Student: The target is a MoaD/ThiS family protein from an Anaerolineae bacterium, possibly just one domain, and the binder is a nanobody.

Target: MAETDSITIRVRLGAGLVPKAGNPRLTVTLDADATVADLVSYLREQEPTLAHKLTVAIPMVAGQHAALSQLLQSGQEVALLMPVAGG

Starting nanobody: QVQLAESGGGLVQAGGSLRLSCAASGRTSSLETMGWFRQAPGKERDFVAGIDLDEDEPYYADSVKGRFTITRDNYKNTLYLQMDSLKPEDTAVYYCKGSYFVKRIPDFESVWGQGTLVTVSS

Here is the predicted structure of the unmutated complex.
Amino acid sequence: MAETDSITIRVRLGAGLVPKAGNPRLTVTLDADATVADLVSYLREQEPTLAHKLTVAIPMVAGQHAALSQLLQSGQEVALLMPVAGG
Amino acid sequence: QVQLAESGGGLVQAGGSLRLSCAASGRTSSLETMGWFRQAPGKERDFVAGIDLDEDEPYYADSVKGRFTITRDNYKNTLYLQMDSLKPEDTAVYYCKGSYFVKRIPDFESVWGQGTLVTVSS
Repeated sequence: MAETDSITIRVRLGAGLVPKAGNPRLTVTLDADATVADLVSYLREQEPTLAHKLTVAIPMVAGQHAALSQLLQSGQEVALLMPVAGG
Repeated sequence: QVQLAESGGGLVQAGGSLRLSCAASGRTSSLETMGWFRQAPGKERDFVAGIDLDEDEPYYADSVKGRFTITRDNYKNTLYLQMDSLKPEDTAVYYCKGSYFVKRIPDFESVWGQGTLVTVSS
């Protein structure tokens, strides 16, 4: 049980998620045991109107599709990319 | 750089209807979303309805689905909230919100209107 454990994740938002901002980056602070799923949940809470897009976004770490259960490490970059539109 | 102005609030009896408007001006082309939030006395501000301006897709809080309809007039940069079958628990100050991202802010940037009061009497 760590009292001050947190990690800082850099998030890159794909153009399909926020098409007018041109792939912006943001910084998110999460608990040290946070997973990719926890990151996505945080973002859905911050912008409820985009929750549907955030739910279907594909998380990428180091160029590879990351599982939602994957643990995050401080300093990692996670890209959230929109899949090919199915409607 | 974006300004939002709400109008259309007022007093209405339960079961009645109101239509709120939110006029957007300034750099409106940068907005990613627009939506409505509300704050009842002593409560936190809650999401009501929003629209993804890229896909023109509406999203609603469960508490208002089937009663409220969000629409947008792209020509006039105006967001509407049609509120039907109003209940006393819908009483709140309703705020229009626009969201966009600027590179020097490490999160979504939000712009808010000043709010419009809706009172639903029983």

Where is the site?

Tutor: It spans target residues around V18 to L26 and E47 to K53. Numbering is sequential along each chain, not by an antibody scheme. All structures and binding effects here are computed, and none has been tested experimentally.

Student: The first trial changes the nanobody's E to Q at position 55 and F to M at position 101. E55, in CDR2, rests against target K53; F101, in CDR3, against target A21, P24 and L26. What does this do to the complex?

Tutor: It is predicted to weaken it. No reliable pose emerges, and either the lost charge or the lost ring could be responsible.

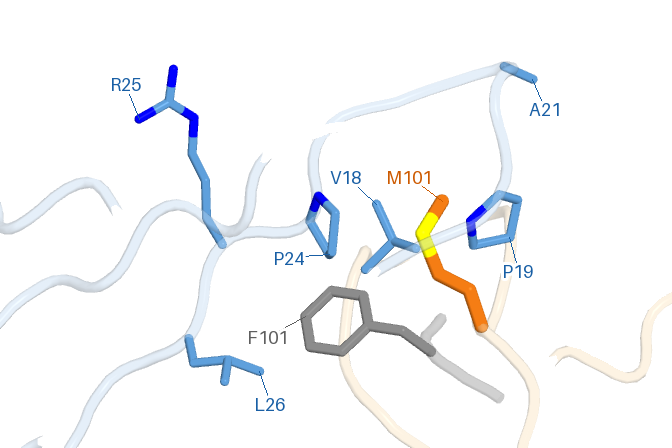
F to M at position 101 near target A21, P24 and L26, with the old side chain gray, the new orange and the target blue. Here and below, any dashes link polar atoms that lie close in one sampled model; the text follows the consensus of the predictions, so the two can differ.

Student: Take E to Q at position 32 with L to E at position 53. E32, in CDR1, contacts target V18 and K20 and hydrogen-bonds to the K20 and A21 backbone; L53, in CDR2, grazes K20. Is this variant predicted to bind less well than the start?

Tutor: Yes, weaker binding is predicted, with an uncertain pose. Glutamine may accept those backbone bonds less well, though L53's replacement could also matter.

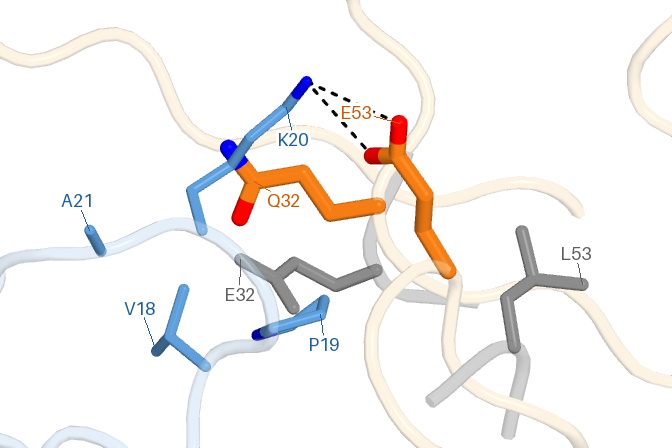
E to Q at position 32 and L to E at position 53, near target V18 to A21.

Student: Consider F to N at position 108 in CDR3, where the ring meets target V18, E47 and L50. What happens?

Tutor: Predicted binding decreases, and no placement is convincing. A small polar amide probably cannot cover that largely hydrophobic patch.

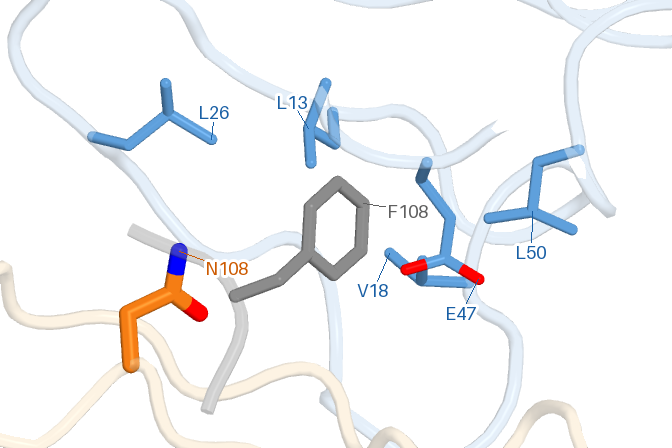
F to N at position 108, overlaid on the earlier pose, near target V18, E47 and L50.

Student: Does S to F at position 30, with Y to W at position 100, qualify as an improvement? S30, in CDR1, skims target K20; Y100, in CDR3, has no consistent contact.

Tutor: It qualifies; modelled binding goes up, making this the current lead. Neither position gains contacts. Nanobody D52 adds a hydrogen bond to target H52 and packing against H52 and K53, while Y59 loses H52 and K97 loses its salt bridge to target E47. The effect may be indirect, through loop shape.

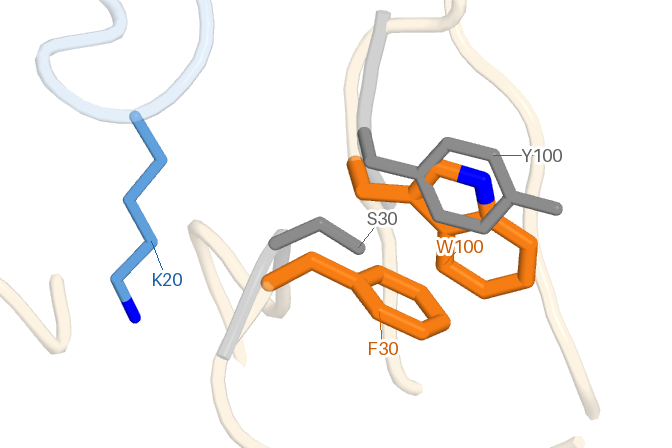
S to F at position 30 and Y to W at position 100, with target K20.

Student: Does S to Y at position 29, with F to Y at position 101, damage the interface? S29, in CDR1, makes a backbone hydrogen bond with target K20; F101 now also reaches target L13.

Tutor: Yes, predicted binding suffers, leaving the pose unresolved. A hydroxyl may suit F101's nonpolar surroundings poorly, or tyrosine may crowd CDR1.

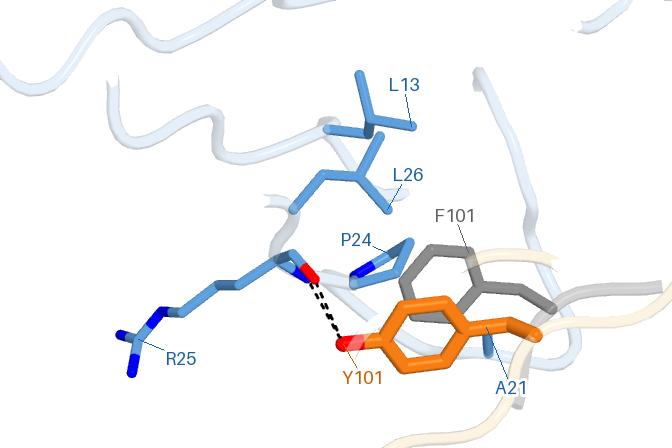
F to Y at position 101, near target L13, A21, P24 and L26.

Student: Y to L at position 59 and P to A at position 106: good idea or bad? Y59, in CDR2, lies against target P48 and A51; P106, in CDR3, brushes target R25 and L26.

Tutor: Good idea: predicted affinity rises, and both join the current lead. L59 meets target T49 and A51, and A106 also skims target T27. Nanobody F37 gains target P48, while E57 loses target H52. Smaller side chains may let the surfaces settle together.

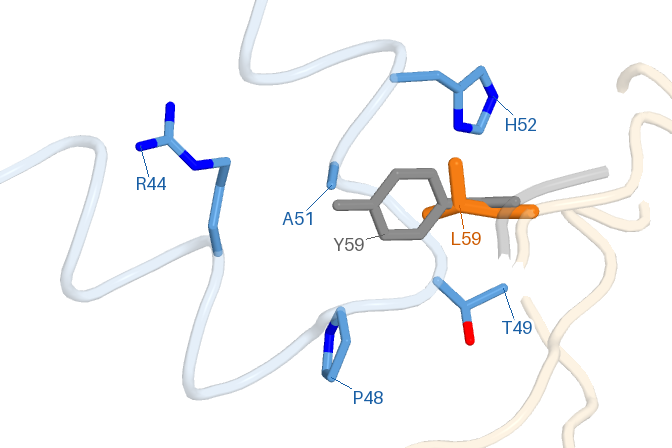
Y to L at position 59, near target P48, T49 and A51.

Student: What do D to N at position 52 and A to N at position 106 do? D52, in CDR2, hydrogen-bonds to target H52 and salt-bridges target K53; A106 lightly touches target R25 to T27.

Tutor: They weaken the modelled complex greatly, leaving no dependable pose. Neutral asparagine cannot form that salt bridge, a plausible but unisolated cause.

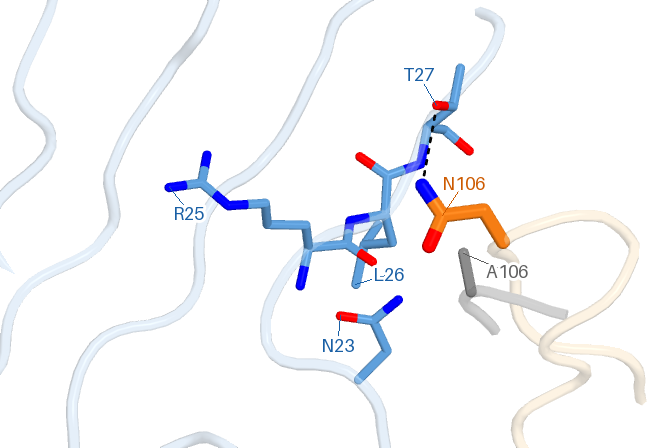
A to N at position 106, near target R25, L26 and T27.

Student: Is a variant with G to W at position 50 and K to M at position 103 expected to bind less well than the current lead? G50, in CDR2, grazes target T49; K103, in CDR3, rests on target A21.

Tutor: Yes, far weaker binding is predicted, with the placement in doubt. Tryptophan may not fit where glycine does, though losing the lysine could contribute.

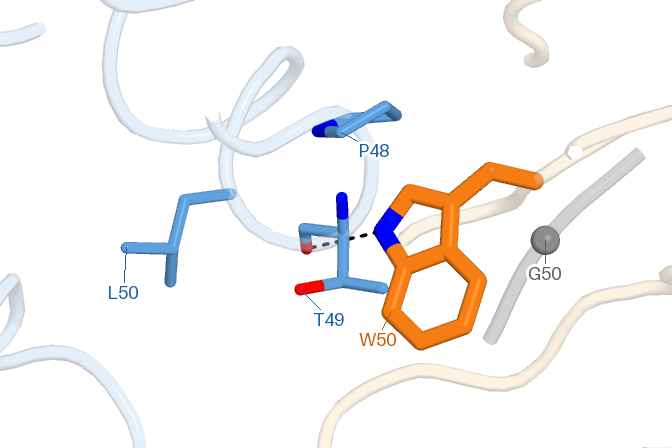
G to W at position 50, near target P48, T49 and L50.

Student: What happens with F to I at position 30 and F to P at position 108? F30 skims target K20; F108 covers target L13, V18, E47 and L50.

Tutor: Predicted binding falls sharply, without a trustworthy pose. Proline removes the aromatic ring and constrains the backbone, making it the likelier culprit.

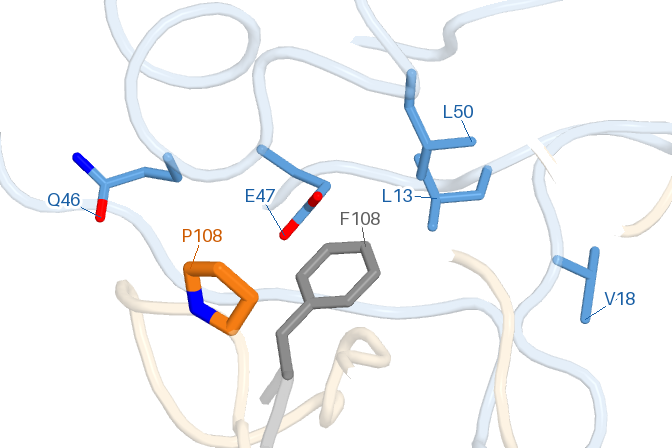
F to P at position 108, near target L13, V18, E47 and L50.

Student: Does E to D at position 55 qualify as a gain? E55 still leans on target K53.

Tutor: It does; computed binding goes up, and the current lead takes it. D55 hydrogen-bonds to target H52, which nanobody E57 touches again, though F37 loses target P48 and L59 loses target T49. The shorter side chain seems to position its carboxylate better for the histidine.

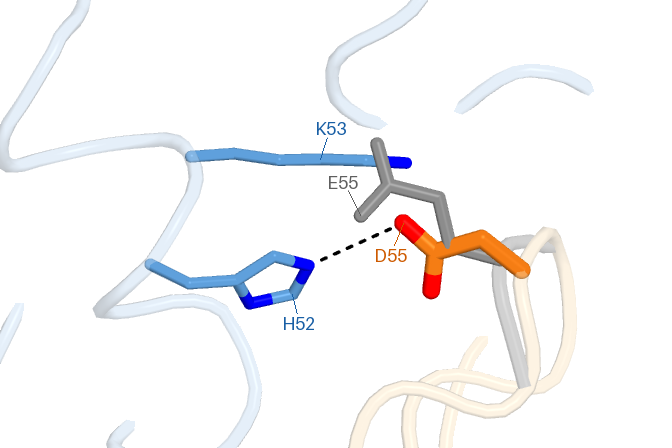
E to D at position 55, with target H52 and K53.

Student: Do V to S at position 102 and K to R at position 103, both in CDR3, harm the interface? V102 has no lasting contact; K103 touches target A21 and hydrogen-bonds to its backbone.

Tutor: No, predicted binding benefits, and both enter the current lead. R103 keeps the hydrogen bond but not the packing, and S102 makes no regular contact. The contacts don't explain this gain.

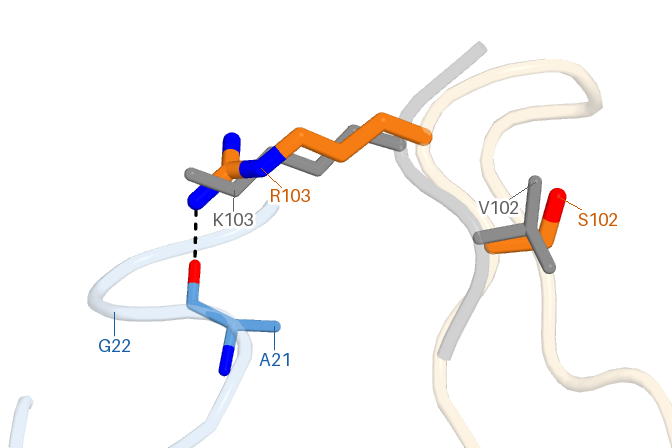
V to S at position 102 and K to R at position 103, with target A21 and G22.

Student: Is E to K at position 32 a good idea? E32 still contacts target V18 and bonds to the K20 and A21 backbone.

Tutor: No; predicted affinity drops steeply. K32 meets target L50 instead, nanobody L31 loses its bond to target K20, and D52 trades target H52 for L50. Lysine cannot accept hydrogen bonds from backbone NH groups, so the interface probably slips.

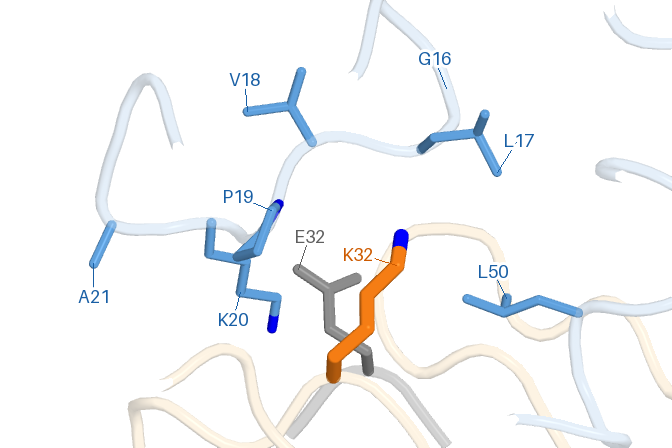
E to K at position 32, near target V18, K20, A21 and L50.

Student: What do S to Y at position 99 and F to V at position 101 do? S99, in CDR3, hydrogen-bonds to target E47; F101 covers target A21, P24 and L26.

Tutor: They markedly weaken the predicted complex, and its pose is unclear. Tyrosine may crowd E47, while valine may underfill the ring's space.

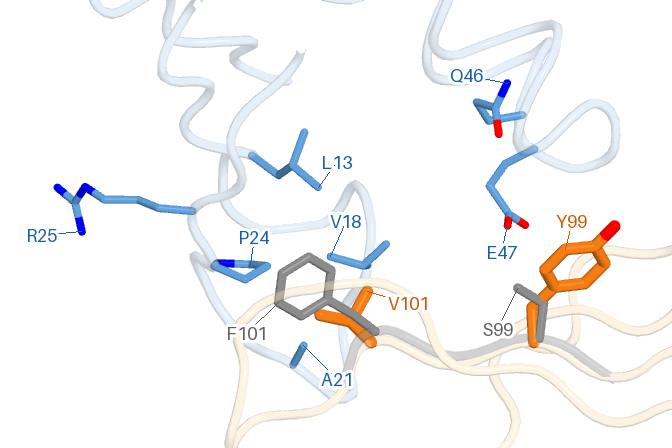
S to Y at position 99 and F to V at position 101, overlaid on the earlier pose, near target A21, P24 and E47.

Student: Would E to A at position 32 and D to N at position 52 be expected to lower binding? E32 holds the target's K20 and A21 backbone; D52 holds target H52 and K53.

Tutor: Yes, much weaker binding is predicted. Both new residues only touch target P19. Nanobody D54 also loses its salt bridge to target K53, and D55 and E57 lose target H52. Removing both carboxylates apparently unsettles the polar network.

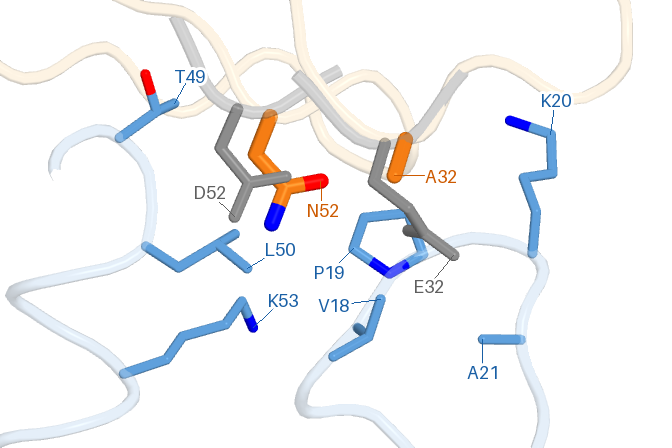
E to A at position 32 and D to N at position 52, near target P19, K20 and K53.

Student: What happens with E to D at position 32, at the target's K20 and A21 backbone, and G to Y at position 50, which brushes target T49?

Tutor: Modelled binding decreases greatly, with no credible pose. Aspartate may be too short, or tyrosine too bulky.

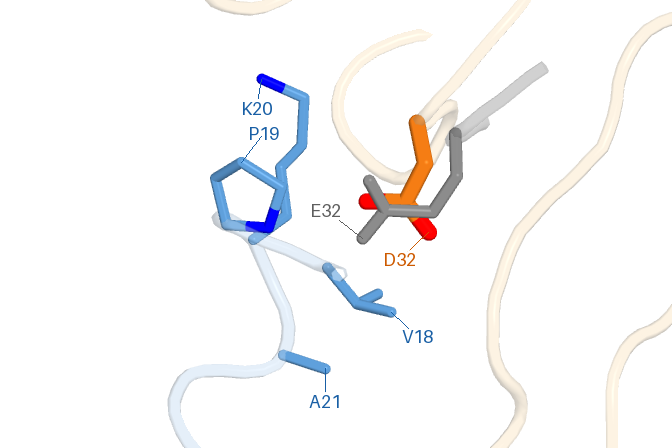
E to D at position 32, near target V18 to A21.

Student: Do L to S at position 31 and E to F at position 32 qualify as improvements? In CDR1, L31's backbone bonds to target K20, and E32 to the K20 and A21 backbone.

Tutor: They don't; predicted binding goes far down. S31 has no stable contact, F32 keeps only target V18, and nanobody D52 and D55 lose target H52. Nonpolar contact seemingly cannot replace those hydrogen bonds.

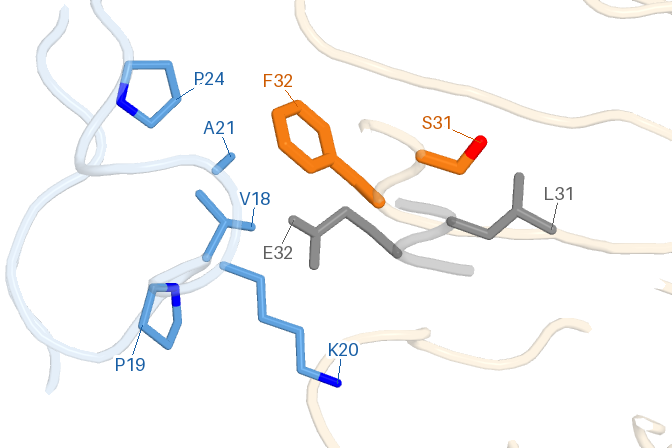
L to S at position 31 and E to F at position 32, near target V18, K20 and A21.

Student: Do D to K at position 55 and F to R at position 108 damage the interface? D55 bonds to target H52; F108 covers target L13, V18, E47 and L50.

Tutor: Yes, predicted binding suffers badly, and the pose is indeterminate. Lysine may repel target K53, and arginine probably suits the hydrophobic patch poorly.

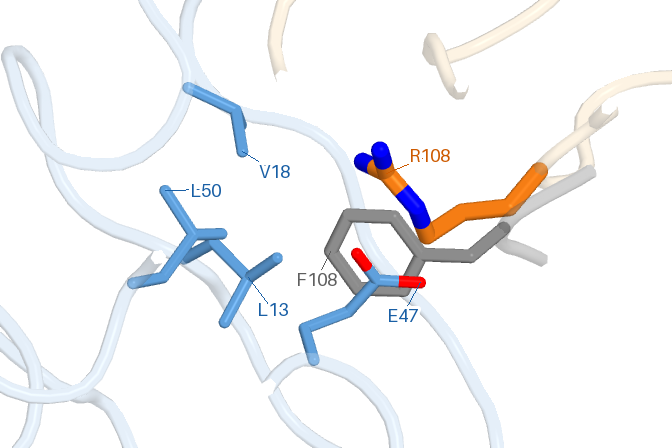
F to R at position 108, overlaid on the earlier pose, near target L13, V18, E47 and L50.

Student: Which design is best overall?

Tutor: The one carrying F30, D55, L59, W100, S102, R103 and A106. It has a confidently modelled interface and is predicted to bind far better than the start.

Final nanobody: QVQLAESGGGLVQAGGSLRLSCAASGRTSFLETMGWFRQAPGKERDFVAGIDLDDDEPLYADSVKGRFTITRDNYKNTLYLQMDSLKPEDTAVYYCKGSWFSRRIADFESVWGQGTLVTVSS

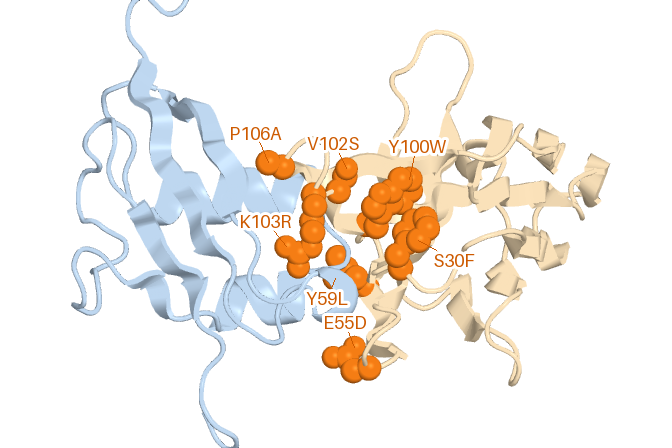
The final complex, with the target pale blue, the nanobody pale orange and changed side chains as orange spheres.

Student: What does this target want from a binder?

Tutor: The predictions favor glutamate at nanobody position 32 for the target's K20 and A21 backbone, and aspartates at 52, 54 and 55 facing target H52 and K53. They favor phenylalanines at 101 and 108 over the hydrophobic surface of target L13, V18, A21, P24, L26 and L50. The best design also bonds S99 to target E47 and R103 to target A21.

Single replacements argue against lysine at 32 and asparagine at 108, and for aspartate over glutamate at 55. Paired replacements suggest, less firmly, avoiding bulk at 50 and 99, loss of negative charge at 52 and 55, and any departure from phenylalanine at 101.